The target was a bacterial HEPN domain-containing protein, possibly a single domain of it, with the sequence: MTNISLAQSYLTKAKKRLKILDVLMSEAAYSDVIREAQEIVEPALKGMLRHVGIEPPHWHDVGGLLLEHRDRFPEPVLAHLEEMAAISTWLRKERELSFSGDLDFIPTAEYTLEDARKAIEGAILSVRLAEAVIPWPER

Its binding site lay almost entirely on helices and mixed nonpolar patches with charged side chains. The starting design was a 72-residue minibinder: SKLDEKIKELEKEGYTPIMINPAENKKGNFLLLIIFKKPGEEPKAIAYIVPKNLKIEVIIMPYKSIYDILNQ

Predicted starting complex, target first:
Amino acid sequence: MTNISLAQSYLTKAKKRLKILDVLMSEAAYSDVIREAQEIVEPALKGMLRHVGIEPPHWHDVGGLLLEHRDRFPEPVLAHLEEMAAISTWLRKERELSFSGDLDFIPTAEYTLEDARKAIEGAILSVRLAEAVIPWPER
Amino acid sequence: SKLDEKIKELEKEGYTPIMINPAENKKGNFLLLIIFKKPGEEPKAIAYIVPKNLKIEVIIMPYKSIYDILNQ
């Protein structure tokens, strides 16, 4: 599979997952919104890396790597990379808190509407950035 | 961010967010709609609009205008 094909697969997966967010919001399932947004942002950003010829690492937050290689991205995308990287880092922290099992660390048990808003904003932005970089396979 | 600025603007006026809806309009623009209420006032919305060209817009509107923006 070529780098373009792998990038397109990541983007397609991310776009399909966006459709789930509306249902989760209708159920006020804010923790699930955060987790689902993470499952959108990570593959979208990894697809961008693959398209510009960088093999994505195995870790979940690749926003910093996008910034390191900002010279490989077109100007409309470049304008949003710092915001995107900050969102990616925030979502990664929420993932670690959700899976740690550390009872002394409870700040993520009750997500707010504002937290869900940030997560959805990041998910939407990530897909749009990836679409601007990766040719859309189902156009 | 522009979205944070608009949210703060409405909150200063006494509006409280009550609902957030991701959506897509007929042109394929991704939207995030945030519905606000204030006692004694008509509800308002913010539309966070992410078009394919990445010229992001953030618009405050009357709640009634949501139908129009979704049908673009």
């Amino acid at each position: 599979m070529t780098n373009i094909s792998l990038a397109q697969s990541y983007l397609t997966k991310a776009k399909k997952r966006l459709k789930i967010l509306d249902v989760l919001m209708s159920e006020a399932a804010y923790s699930d919104v955060i987790r689902e947004a993470q499952e959108i942002v990570e593959p979208a950003l990894k697809g961008m890396l693959r398209h510009v010829g960088i093999e994505p690492p195995h870790w979940h937050d690749v926003g910093g790597l996008l910034l390191e290689h900002r010279d490989r991205f077109p100007e409309p995308v470049l304008a949003h990379l710092e915001e995107m990287a900050a969102i990616s880092t925030w979502l990664r922290k929420e993932r670690e808190l959700s899976f740690s099992g550390d009872l002394d660390f409870i700040p993520t048990a009750e997500y707010t509407l504002e937290d869900a808003r940030k997560a959805i904003e990041g998910a939407i932005l990530s897909v749009r950035l990836a679409e601007a970089v990766i040719p859309w396979p189902e156009r | 961010s522009k979205l944070d600025e608009k949210i703060k603007e409405l909150e200063k006026e006494g509006y409280t967010p009550i609902m957030i809806n991701p959506a897509e309009n007929k042109k394929g623009n991704f939207l995030l709609l945030i519905i606000f209420k204030k006692p004694g006032e008509e509800p308002k919305a913010i539309a966070y609009i992410v078009p394919k060209n990445l010229k992001i817009e953030v618009i405050i509107m009357p709640y009634k205008s949501i139908y129009d923006i979704l049908n673009q």

On the target, L18, L21, I120 and I124 offered a nonpolar surface, bordered by D22, R117 and E121, while P76, V77, H80, R128 and L129 formed another patch. The binder met these with its first helix and four strands. All structures and outcomes were computed, and they describe predicted interface quality without any experimental support. Each candidate was made from the best design so far, termed the baseline.

The first candidate combined I20E and F30N. In the binder's first strand, I20 had rested against target M25, L113 and R117, while F30, in the second, had covered target L18, I124, V127 and R128. The pair was predicted to weaken binding greatly. No reliable pose emerged, plausibly because polar side chains had replaced two nonpolar contacts, and the starting design remained the baseline.

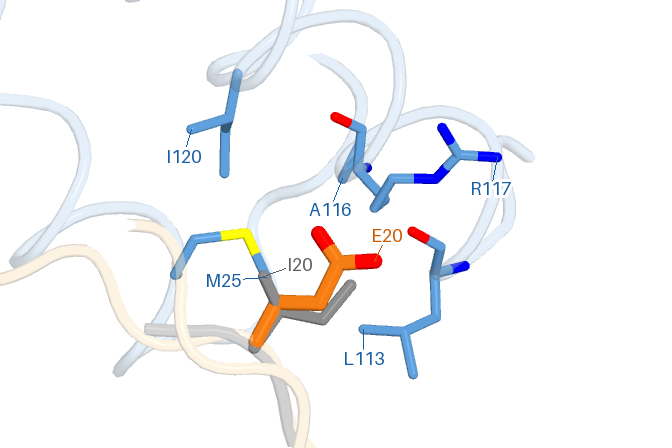
Binder I20E overlaid on the baseline pose near target M25, L113 and R117, with the old side chain gray, the new orange and target residues blue. These views use one predicted model apiece and draw its polar contacts as dashes; the discussion ignores those that don't recur across predictions.

Next came L3F and F30H. Binder L3, in the first helix, had touched target R117 and E121, and F30 had lain on the patch around target L18. Following these edits, the target was expected to be bound less well. F3 kept the same partners, whereas H30 hydrogen-bonded to target E131 but lost L18 and V127. The polar bond may not have repaid the lost nonpolar contact.

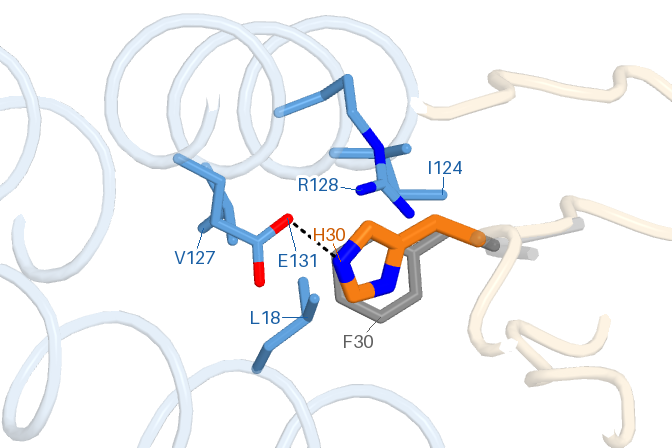
Binder F30H beside target L18, I124, R128 and E131.

G28S and L54D altered the second and fourth strands. Binder G28 had made a backbone hydrogen bond to target R128, and L54 had sat among target P76, V77, H80, R128 and L129. Predicted recognition of the target was far poorer than in the baseline. The binder could not be placed with confidence, perhaps because burying aspartate in the leucine's place was costly.

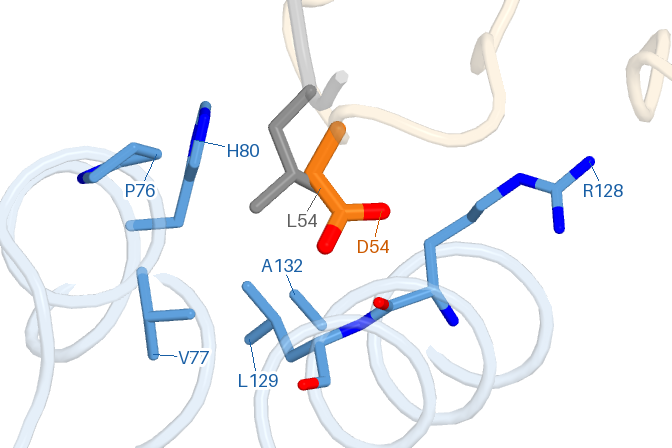
Binder L54D overlaid on the baseline pose near target P76, V77, H80 and L129.

D4L was paired with I20L. Binder D4, in the first helix, had formed a salt bridge with target R117 while lying near the like-charged E114, and I20 had touched target M25, L113 and R117. These edits made modelled binding stronger, and both entered the baseline. L4 only grazed the target, L20 added target A116, and binder P22 reached target M25. Relief of repulsion or a better fit at position 20 could have outweighed the lost salt bridge.

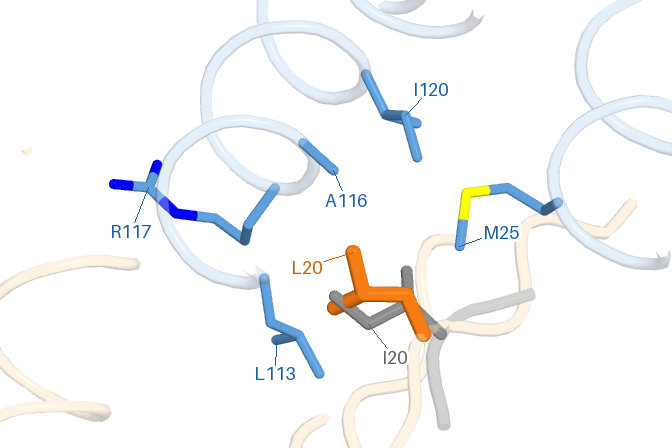
Binder I20L beside target M25, L113, A116 and R117.

L20A and N21R changed neighbours in the first strand. Binder L20 had contacted target M25, L113, A116 and R117, whereas N21 had no consistent partner. The prediction was a stronger interface, and this candidate became the baseline. A20 retained only target R117, but R21 formed a salt bridge with target D22, and binder P22 and L32 regained target I120 and E121, respectively. The charge pair probably helped, although the smaller alanine may also have let the strands settle.

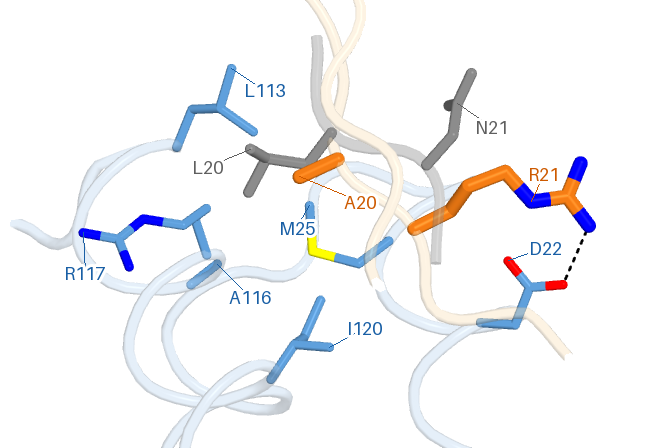
Binder L20A and N21R beside target D22, M25 and R117.

L4D restored the helix aspartate, alongside P51G in the third strand. Binder L4 had only brushed target E114 and R117, as P51 had target R128. The model suggested higher affinity than before, and both edits were carried forward. D4 recovered its salt bridge, G51 made a backbone hydrogen bond to target R128, and binder M19 and V50 gained target M25 and L125, respectively. Binder G28 lost its bond to R128, and F30 exchanged target I124 for K19. Glycine, which is flexible and has the amide hydrogen that proline lacks, may have suited this strand, but its effect was not isolated.

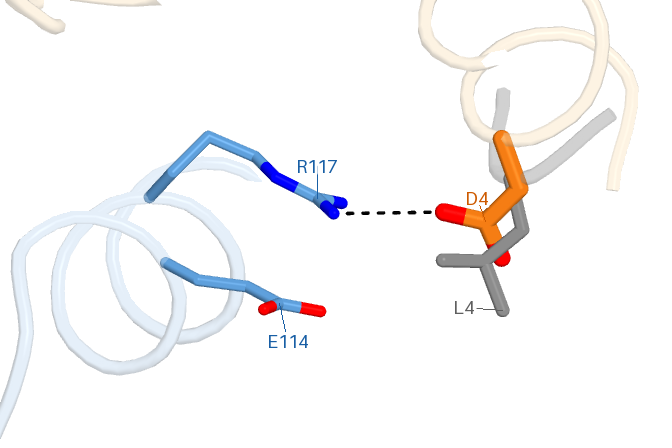
Binder L4D beside target E114 and R117.

L3D and L54M replaced two binder leucines, one against target R117 and E121, the other in the patch around target H80, now including A132. Together they were predicted to weaken binding sharply. No dependable pose was found. Aspartate may have been repelled by target E121, and methionine may have fitted less snugly than leucine.

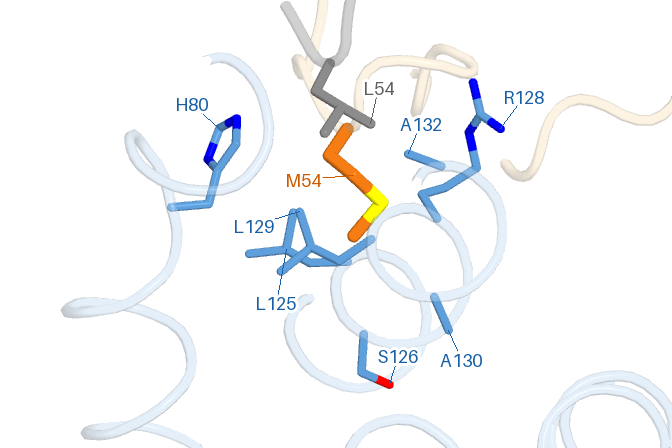
Binder L54M overlaid on the baseline pose near target H80, R128, L129 and A132.

P22A came with N53D. Binder P22, in the first strand, had nestled against target L21, D22 and I120, while the loop residue N53 had scarcely reached target P76. After these edits, the target was expected to be bound far less well. D53 remained peripheral, and A22 only skimmed target L21 and I120, suggesting that the proline ring filled space that alanine could not.

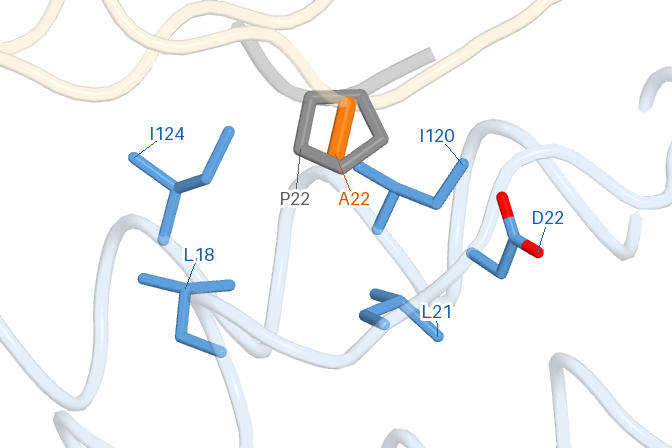
Binder P22A beside target L21, D22 and I120.

M19Y and F30W introduced larger side chains. Binder M19, in the first strand, had touched target M25, and F30 had touched target L18 and K19. Computed recognition was much poorer in this variant. Y19 hydrogen-bonded to target D22 and W30 extended to target K15 and I124, while binder V50 lost target L125. These mostly added contacts did not explain the decline.

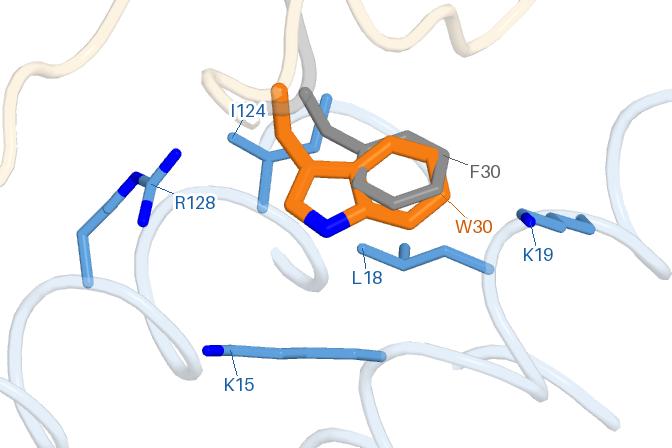
Binder F30W beside target K15, L18, K19 and I124.

N53Y and L54K changed the binder's loop asparagine, at the edge of target P76, and the adjacent leucine, seated against target V77, H80 and L129. They made predicted binding much weaker. The complex had no trustworthy pose, consistent with a charge being unwelcome in a largely nonpolar patch, though the tyrosine could have contributed.

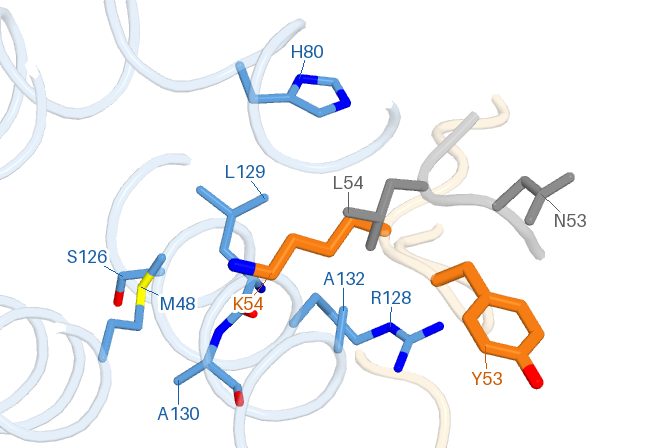
Binder L54K and N53Y overlaid on the baseline pose near target H80, R128 and L129.

P17I was combined with V50Y. Binder P17, in the first strand, had lightly touched target L113, and V50, in the third, had lain against target L125 and R128. The model indicated a much weaker interface. I17 engaged L113 more fully and Y50 added target H80, but binder L3 lost target R117 and M19 lost target M25. The extra bulk may have shifted the binder.

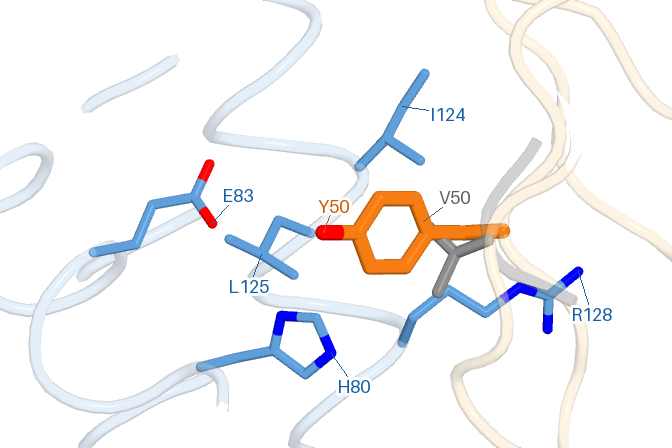
Binder V50Y beside target H80, L125 and R128.

V50E and L54Y altered binder residues that had both contacted target R128, with V50 also on L125 and L54 on the H80 patch. Modelled affinity was far lower than before, and no convincing pose was obtained. Glutamate beside target L125, or a ring too large for the leucine's space, could have been responsible.

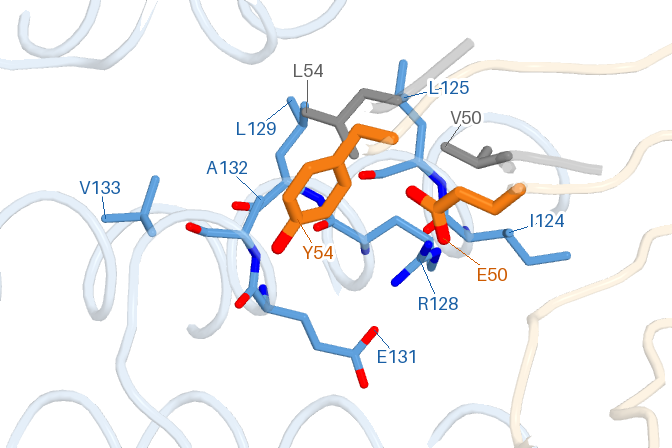
Binder L54Y and V50E overlaid on the baseline pose near target L125, R128 and L129.

R21N was tried with L32I. Binder R21 had paired with target D22, and L32, in the second strand, had lain across target R117, I120 and E121. The edits were predicted to weaken binding substantially. N21 hydrogen-bonded to D22 in place of the salt bridge, and I32 traded target R117 for I124. Either the lost charge or the altered branching may have mattered.

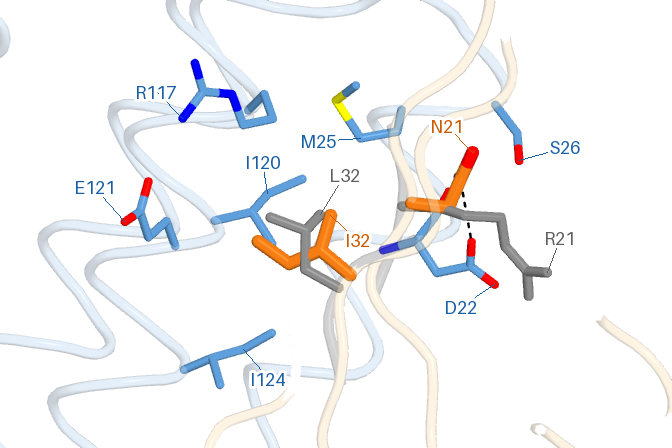
Binder L32I and R21N beside target D22, R117, I120 and I124.

R21E and F30Y changed the binder's partner for target D22 and its ring against target L18 and K19. With these edits, the target was expected to be bound much more weakly. E21 placed a negative charge near D22, and Y30 exchanged target K19 for I124. Repulsion where there had been attraction was a likely contributor.

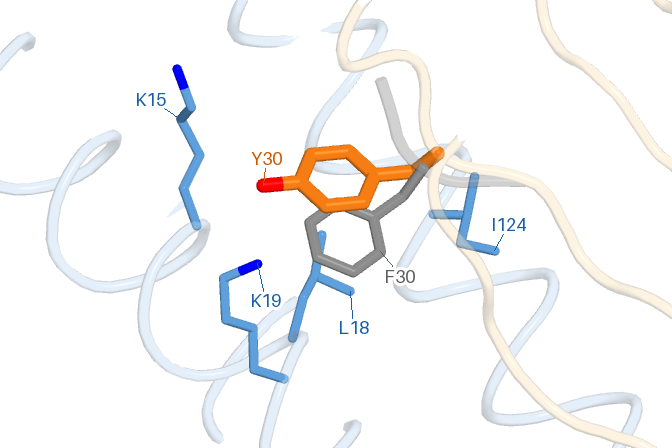
Binder F30Y beside target K15, L18, K19 and I124.

L32I was then paired with L54G. The binder's leucines had occupied the surfaces around target I120 and H80, respectively. Predicted recognition fell far below that of the baseline, with no credible pose. Removing the side chain at position 54 presumably left its patch uncovered, though L32I may have shared the cost.

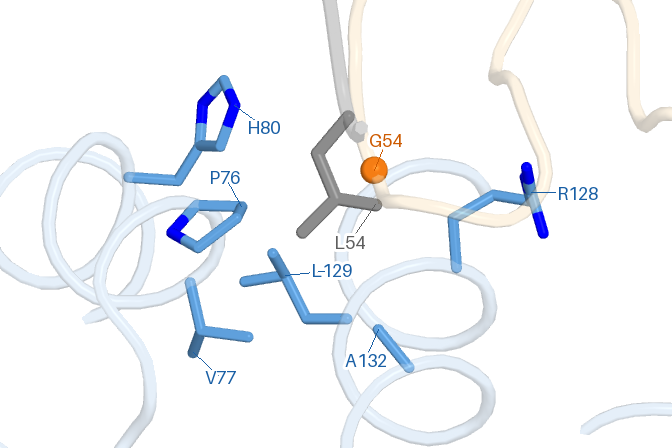
Binder L54G overlaid on the baseline pose near target P76, V77, H80 and L129.

P17K and M19I altered the first strand, where binder P17 had grazed target L113 and M19 had met target M25. They made computed binding far weaker, and the binder's placement became uncertain. Such modest original contacts did not readily account for so large a change.

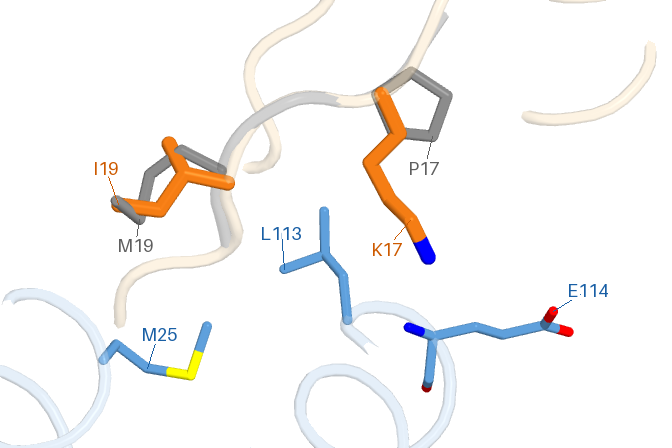
Binder P17K and M19I overlaid on the baseline pose near target M25, L113 and E114.

L32I and L54I replaced the binder leucines facing target I120 and H80 with their isomer. According to the model, the interface was greatly weakened. I32 again traded target R117 for I124, while I54 lost target R128, A132 and the backbone hydrogen bond to H80. Since both side chains stayed nonpolar, shape appeared to matter at one or both positions.

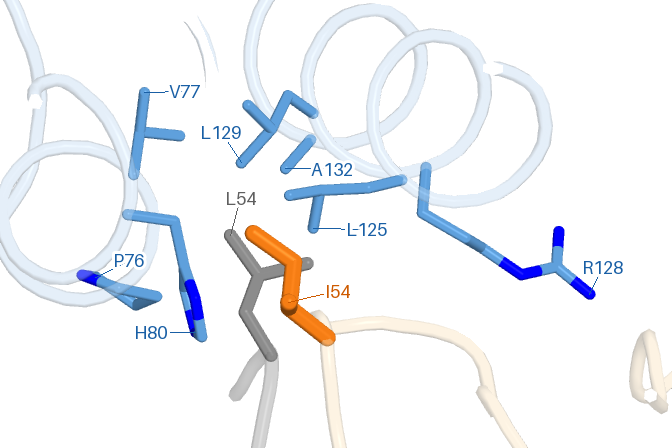
Binder L54I beside target H80, R128, L129 and A132.

F30I and L54G reduced the binder side chains that had met target L18 and K19 and the H80 patch, respectively. The model suggested much lower affinity than before and gave no reliable pose, probably because nonpolar contact was withdrawn from two separate regions.

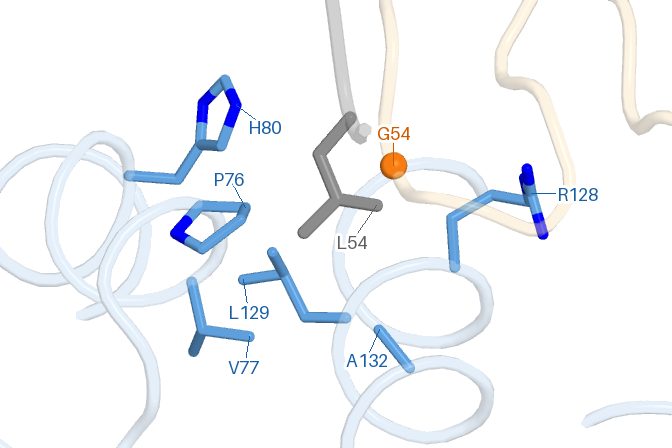
Binder L54G overlaid on the baseline pose near target V77, H80, R128 and A132.

The best design was therefore the candidate produced by L4D and P51G. It differed from the start by I20A, N21R and P51G, had a confidently modelled interface, and was predicted to bind far better. Its sequence was: SKLDEKIKELEKEGYTPIMARPAENKKGNFLLLIIFKKPGEEPKAIAYIVGKNLKIEVIIMPYKSIYDILNQ

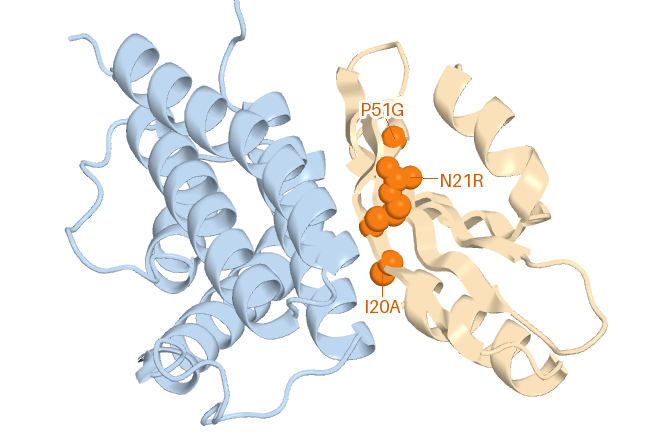
The whole final complex, with the target pale blue, the binder pale orange and side chains that differ from the start as orange spheres.

Because edits came in pairs, preferences at single positions remained inferences. The predictions favored a binder with closely fitted nonpolar side chains: L54 in the target's H80 patch, F30 against target L18 and K19, P22 and L32 around target I120, and V50 against target L125. Around these, they favored complementary charges, with binder R21 opposite target D22 and binder D4 opposite target R117, as well as backbone hydrogen bonds from binder V50 and G51 to target R128. Alanine sufficed at binder position 20. They disfavored candidates that placed charge on the nonpolar patches, removed the positive charge at binder position 21, or changed the size or branching of the fitted side chains, even where a larger residue touched more of the target.